Engineer: The surface this nanobody covers is mostly helical, with an acidic stretch beside a patch of lysines and nonpolar side chains. It belongs to a DUF4287 domain-containing protein from the Bacteroidota/Chlorobiota group.

The target sequence is MSFQAYLDNIKAKTGKTPEDFQKLAEAKGLLEKGALKPTTKAGDIVQWLKEDFELGHGHAMAIYAWFKGKRE

The starting nanobody is EVQLQASGGGFVQPGGSLRLSCAASGYDLSIFDVGWFRQAPGKEREFVSAIKVVPRETTYYADSVKGRFTISRDNSKNTVYLQMNSLRAEDTATYYCAPFSLYLLRRGPGYYYYWGQGTQVTVSS

How do its loops sit?

Analyst: Numbering runs sequentially along each chain, with no antibody scheme. CDR1 lies by target K16 and L24, CDR2 by target D52, F53 and E54, and CDR3 spans from target K28 to W48, E51 and D52. Every structure here, and every verdict on binding, comes from computation rather than measurement.

Engineer: The first mutant changes the binder's K to Y at position 52, R to I at 56 and L to R at 104. K52 hydrogen-bonds to the target's D52 backbone, R56 forms a salt bridge with target E54, and L104 rests against target K28. What happens?

Analyst: It is predicted to impair binding severely. No reliable pose emerges, so the new contacts are unknown. Plausibly it hurts to remove positive charges near acidic residues while adding one beside a lysine.

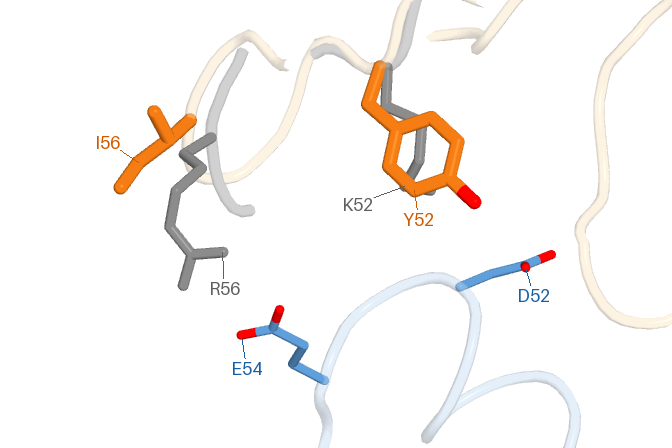
K to Y at 52 and R to I at 56, overlaid on the earlier pose by target D52 and E54, with old side chains gray, new ones orange and target residues blue. Throughout, dashed lines are the polar contacts of just the one model drawn; the description keeps to bonds found in a majority of the models.

Engineer: What about I to R at position 31, S to D at 101 and Y to R at 111? I31's backbone bonds to target K16, S101 touches target K28 and hydrogen-bonds to D52, and Y111 grazes target K28 and G29.

Analyst: These are predicted to impair binding greatly, leaving the placement uncertain. Aspartate may be repelled by target D52, and both arginines could land near lysines.

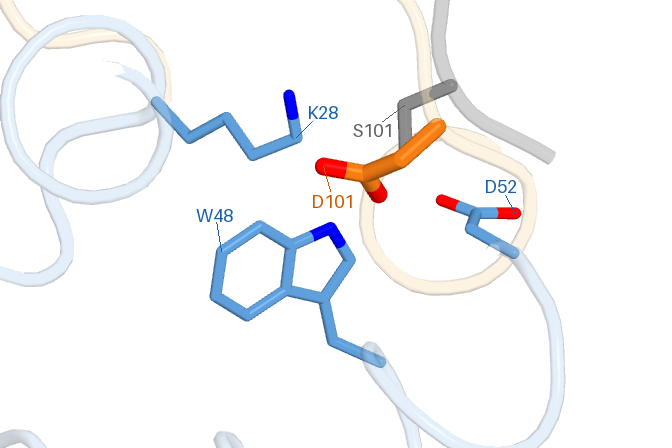
S to D at 101, with target K28, W48 and D52.

Engineer: Take V to P at position 54, L to R at 105 and Y to Q at 113. V54 contacts target T14 and F53, L105 has no consistent partner, and Y113 leans on target K28.

Analyst: The mutant is predicted to impair binding sharply, and has no trustworthy pose. Proline might distort CDR2, while glutamine offers the lysine's hydrocarbon stem less surface than a ring does.

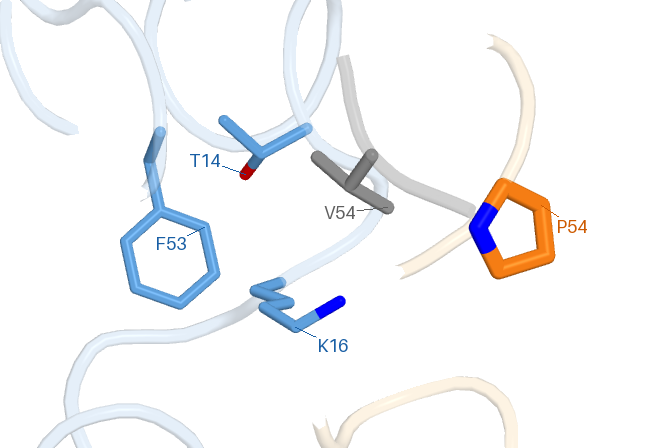
V to P at 54, with target T14, K16 and F53.

Engineer: And L to I at position 102, Y to I at 103 and Y to G at 111? The backbones of L102 and Y103 bond to target D52, and Y103's ring meets target Q47, W48 and E51. Y111 makes only glancing contact.

Analyst: Together they are predicted to impair binding heavily, with no clear docking. Isoleucine probably cannot replace the broad ring, and its branching near the backbone may disturb those bonds.

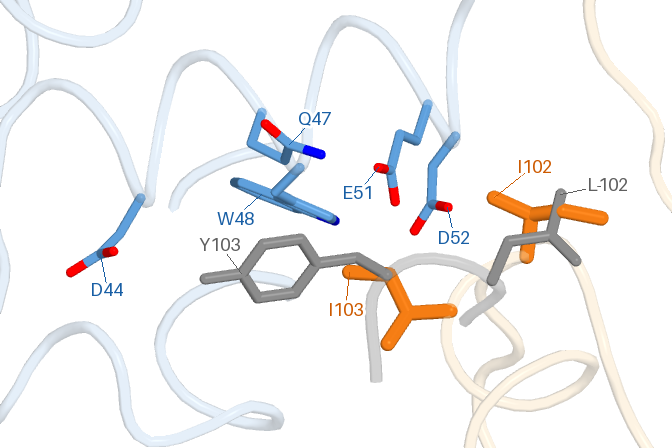
Y to I at 103 and L to I at 102, with target Q47, W48, E51 and D52.

Engineer: Suppose we have R to Q at position 107 and Y to I at 113. R107 pairs with target E51, and Y113 lies against target K28.

Analyst: That is predicted to impair binding markedly, and the pose is unresolved. Either the lost charge or the lost ring could be responsible.

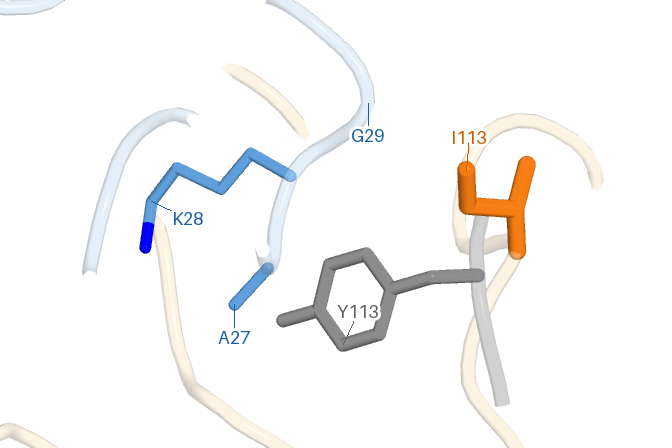
Y to I at 113, with target A27, K28 and G29.

Engineer: Next is F to Y at position 32, V to Q at 53 and Y to W at 103. F32 touches target L24, V53 has no regular contact, and Y103 covers target Q47, W48 and E51.

Analyst: This mutant is predicted to improve binding and becomes the current lead. W103 keeps tyrosine's contacts and also reaches target K28 and L30. Y32 stays on target L24, and Q53 has no steady partner. Binder S30 gains a backbone bond to target K16, and I31 meets target D20. The larger ring probably fills its site better, though none of the changes is isolated.

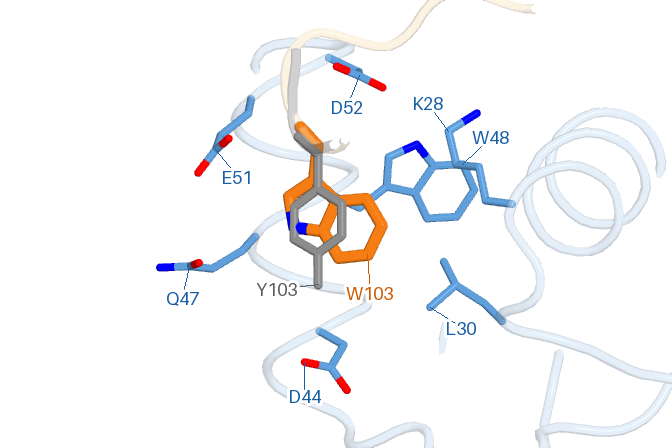
Y to W at 103, with target K28, L30, Q47, W48 and E51.

Engineer: On that lead, consider I to L at position 31, L to G at 102 and W to Y at 103. I31 contacts target K16, D20 and L24, L102's backbone bonds to target D52, and W103 has the reach you describe.

Analyst: The set is predicted to impair binding substantially, with no dependable pose. Glycine may loosen the backbone that holds target D52, just as the neighboring ring shrinks.

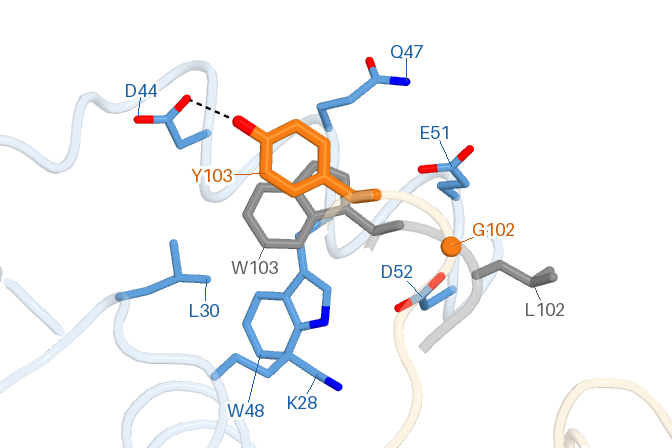
W to Y at 103 and L to G at 102, with target L30, W48 and D52.

Engineer: How about R to K at position 107 and P to L at 109? In the current lead, R107 only brushes target Q47, and P109 has no stable contact.

Analyst: The pair is predicted to improve binding, so it joins the current lead. Neither new residue touches the target consistently. Elsewhere, binder W103 gains target D44, R106 hydrogen-bonds to target Q47, and Y113 settles against target K28, while S30 loses its bond to target K16. The effect seems indirect, perhaps because CDR3 settles differently without the proline.

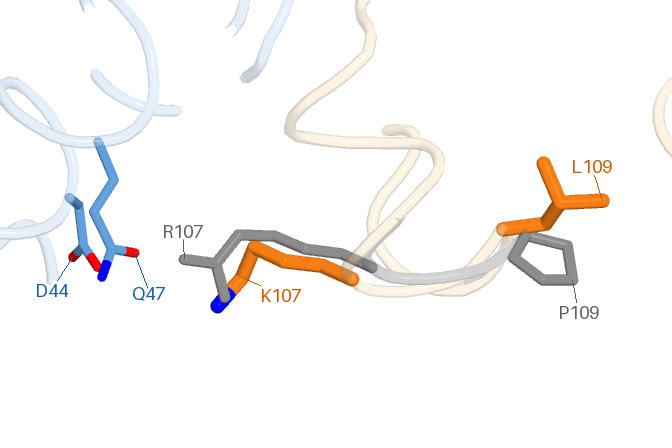
R to K at 107 and P to L at 109, with target D44 and Q47.

Engineer: Now F to I at position 100, S to Y at 101 and Y to F at 113. F100 skims target K28, S101 touches it and bonds to target D52, and Y113 covers target A27, K28 and G29.

Analyst: This is predicted to impair binding badly, and the nanobody shifts. Y101 takes over target A27, K28 and G29 but lacks the D52 bond, while I100 and F113 make no lasting contact. Binder D33 pairs with target K28, but binder K52 comes close to that like charge, and CDR1 loses contacts with target K16, K23 and L24. Tyrosine is probably too bulky for serine's place.

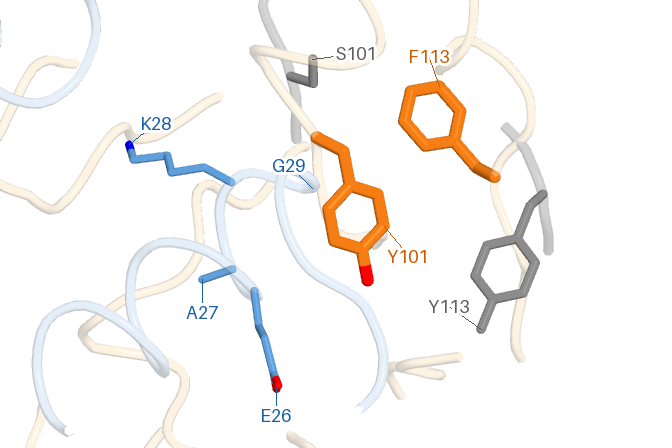
S to Y at 101 and Y to F at 113, with the old binder overlaid on the new pose by target A27, K28 and G29.

Engineer: Another has K to R at position 52, P to I at 55 and W to Y at 103. K52 bonds to the target's D52 backbone, P55 sits on target F53 and E54, and W103 spans target L30, D44, Q47, W48 and E51.

Analyst: It is predicted to impair binding strongly, and no convincing complex forms. Losing proline may relax the CDR2 turn, compounding the smaller ring at 103.

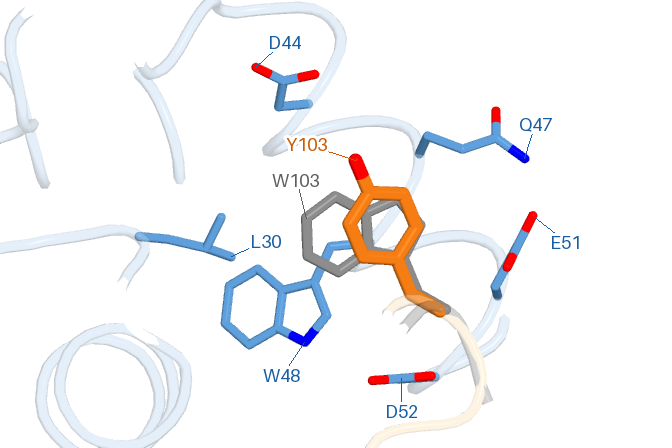
W to Y at 103, with target L30, D44, W48 and E51.

Engineer: What if W to Y at position 103 comes with V to P at 54? V54 now rests on target F53, and W103 occupies its site by target W48.

Analyst: That combination is predicted to impair binding severely, without a credible pose. Tyrosine docks in the starting design, so the proline, shared with an earlier mutant that loses its pose, is a reasonable suspect.

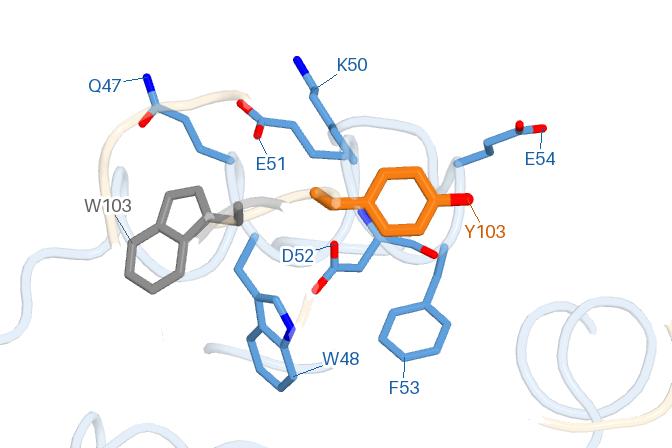
W to Y at 103, overlaid on the earlier pose by target Q47, W48, E51 and D52.

Engineer: Consider I to Q at position 31, S to A at 101 and R to V at 106. I31 contacts target K16 and L24, S101 bonds to target D52, and R106 has a hydrogen bond to target Q47 and a salt bridge with E51.

Analyst: They are predicted to impair binding greatly, and the placement is unclear. Alanine and valine cannot make those polar side-chain bonds, which likely matters.

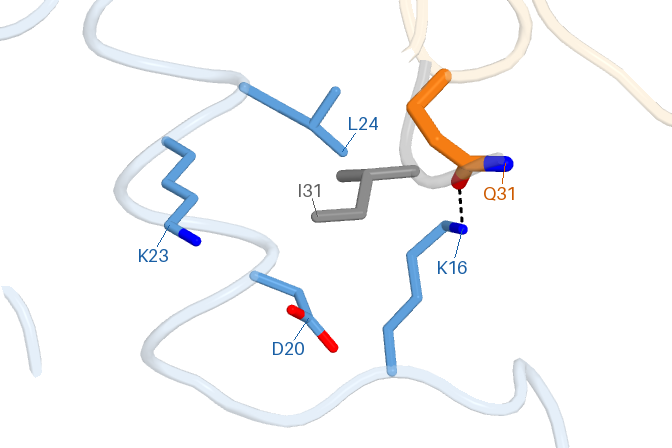
I to Q at 31, with target K16, D20, K23 and L24.

Engineer: Then Y to Q at position 32, R to E at 56 and R to Q at 106? Y32 lies across target K23, L24 and A27, while the arginines pair with target E54 and E51 respectively.

Analyst: This mutant is predicted to impair binding steeply, with no settled pose. Neither salt bridge can survive, and E56 would presumably repel target E54.

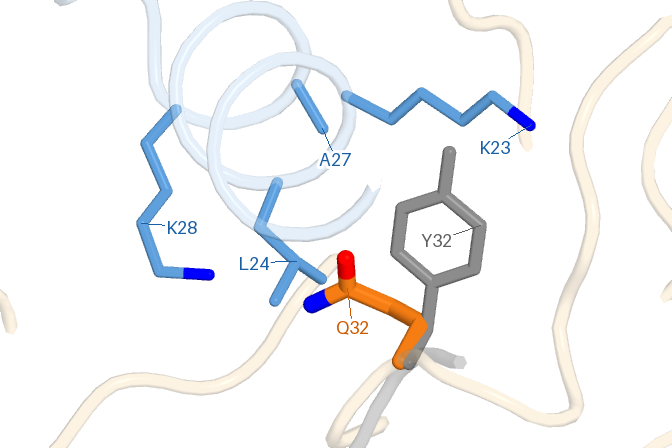
Y to Q at 32, with target K23, L24, A27 and K28.

Engineer: What of Y to F at position 32, K to R at 52 and R to G at 56? These residues meet the target's helix around L24, its D52 backbone and its E54, in that order.

Analyst: The changes are predicted to impair binding heavily, and the docking is ambiguous. Phenylalanine sits on target L24 in the starting design, so the CDR2 changes seem likelier causes, especially the lost salt bridge.

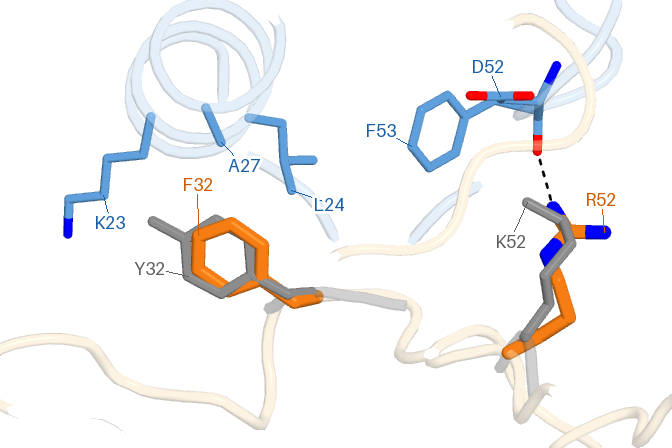
Y to F at 32 and K to R at 52, with target L24, D52 and F53.

Engineer: Take Y to S at position 32 and R to Y at 106. Y32 covers target K23, L24 and A27, and R106 holds target Q47 and E51.

Analyst: The pair is predicted to impair binding sharply, giving no reliable structure. Serine is probably too small to cover that helix, and tyrosine brings no charge for target E51.

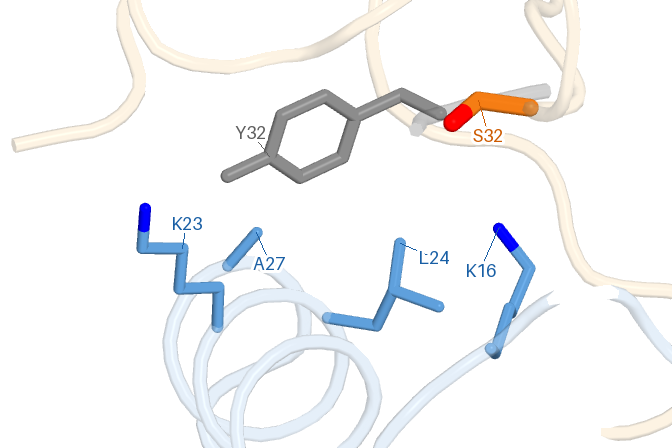
Y to S at 32, with target K23, L24 and A27.

Engineer: And Y to L at position 32 with W to Y at 103? The old rings sit by target L24 and W48 respectively.

Analyst: This is predicted to impair binding by a wide margin, and the pose moves. L32 only grazes target L24 and K28. Y103 hydrogen-bonds to target D44 but loses L30. Binder K52 gains a salt bridge with target D52, yet binder D33 approaches that same acid, R106 loses its bond to target Q47, and Y113 leaves target A27 and K28. New polar bonds apparently do not repay the lost packing.

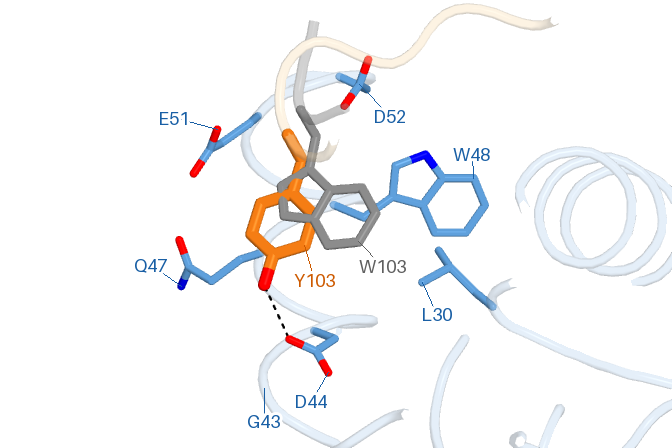
W to Y at 103, with target L30, D44, W48 and D52.

Engineer: Suppose P to L at position 55, R to K at 56 and F to L at 100. P55 touches target F53 and E54, R56 pairs with that E54, and F100 just reaches target K28.

Analyst: Although charge is preserved, the mutant is predicted to impair binding markedly, with no firm pose. Loop shape may be the problem, but the contacts don't settle it.

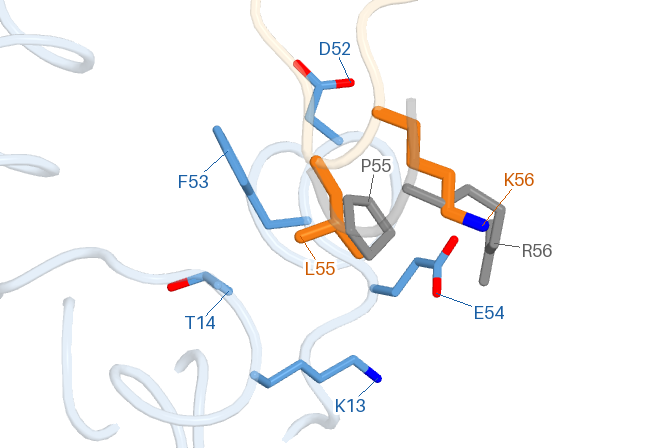
P to L at 55 and R to K at 56, with target F53 and E54.

Engineer: How about Y to Q at position 32, Y to R at 111 and Y to H at 113? Y32 covers target K23, L24 and A27, Y111 has no steady partner, and Y113 covers target A27, K28 and G29.

Analyst: These are predicted to impair binding substantially. Q32 keeps only target L24, H113 keeps only target G29, and R111 brushes the like-charged target K28. Binder K52 gains a salt bridge with target D52, but the reduced coverage probably outweighs it.

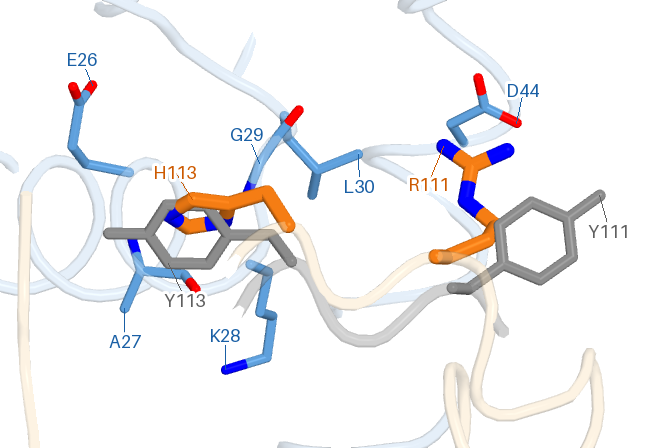
Y to H at 113 and Y to R at 111, with target A27, K28 and G29.

Engineer: What about P to G at position 55 and W to R at 103? P55 rests on target F53 and E54, and W103 spreads from target L30 to W48 and E51.

Analyst: This one is predicted to impair binding severely, leaving no dependable pose. Despite the nearby acids, arginine probably replaces a broad ring poorly, and glycine may loosen CDR2.

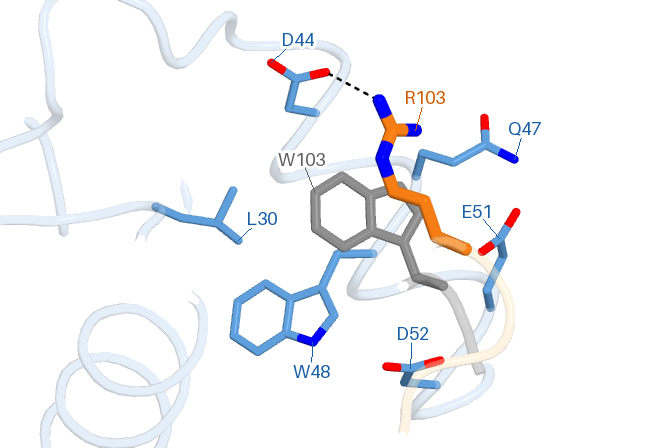
W to R at 103, with target L30, D44, W48 and E51.

Engineer: Which design comes out best overall?

Analyst: The one carrying Y32, Q53, W103, K107 and L109. It is predicted to improve binding over the start, with moderate confidence in its interface.

Its sequence is EVQLQASGGGFVQPGGSLRLSCAASGYDLSIYDVGWFRQAPGKEREFVSAIKQVPRETTYYADSVKGRFTISRDNSKNTVYLQMNSLRAEDTATYYCAPFSLWLLRKGLGYYYYWGQGTQVTVSS

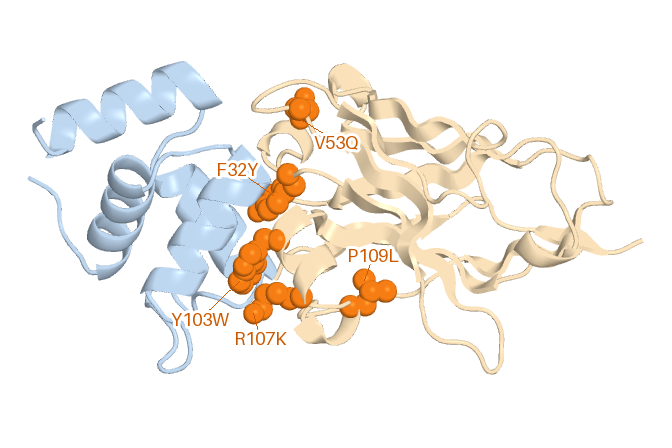
The final complex, with the target pale blue, the binder pale orange and side chains that differ from the start as orange spheres.

Engineer: So what does this target want from a binder?

Analyst: The predictions favor broad aromatic side chains: tryptophan at binder position 103 against target L30 and W48, and tyrosines at 32 and 113 around target L24, A27 and K28. They favor a small hydrogen-bonding residue at 101 and an undisturbed backbone at 102 and 103, all holding target D52. Arginines at 56 and 106 suit target E54 and E51, lysine at 52 suits the target's D52 backbone, and V54 and P55 cover target F53, while I31 and L104 add nonpolar contact.

They disfavor shrinking those rings, crowding position 101, removing the salt bridges, putting like charges together, and adding or removing proline in CDR2. Since every mutant combines changes, the preference at any single position remains an inference.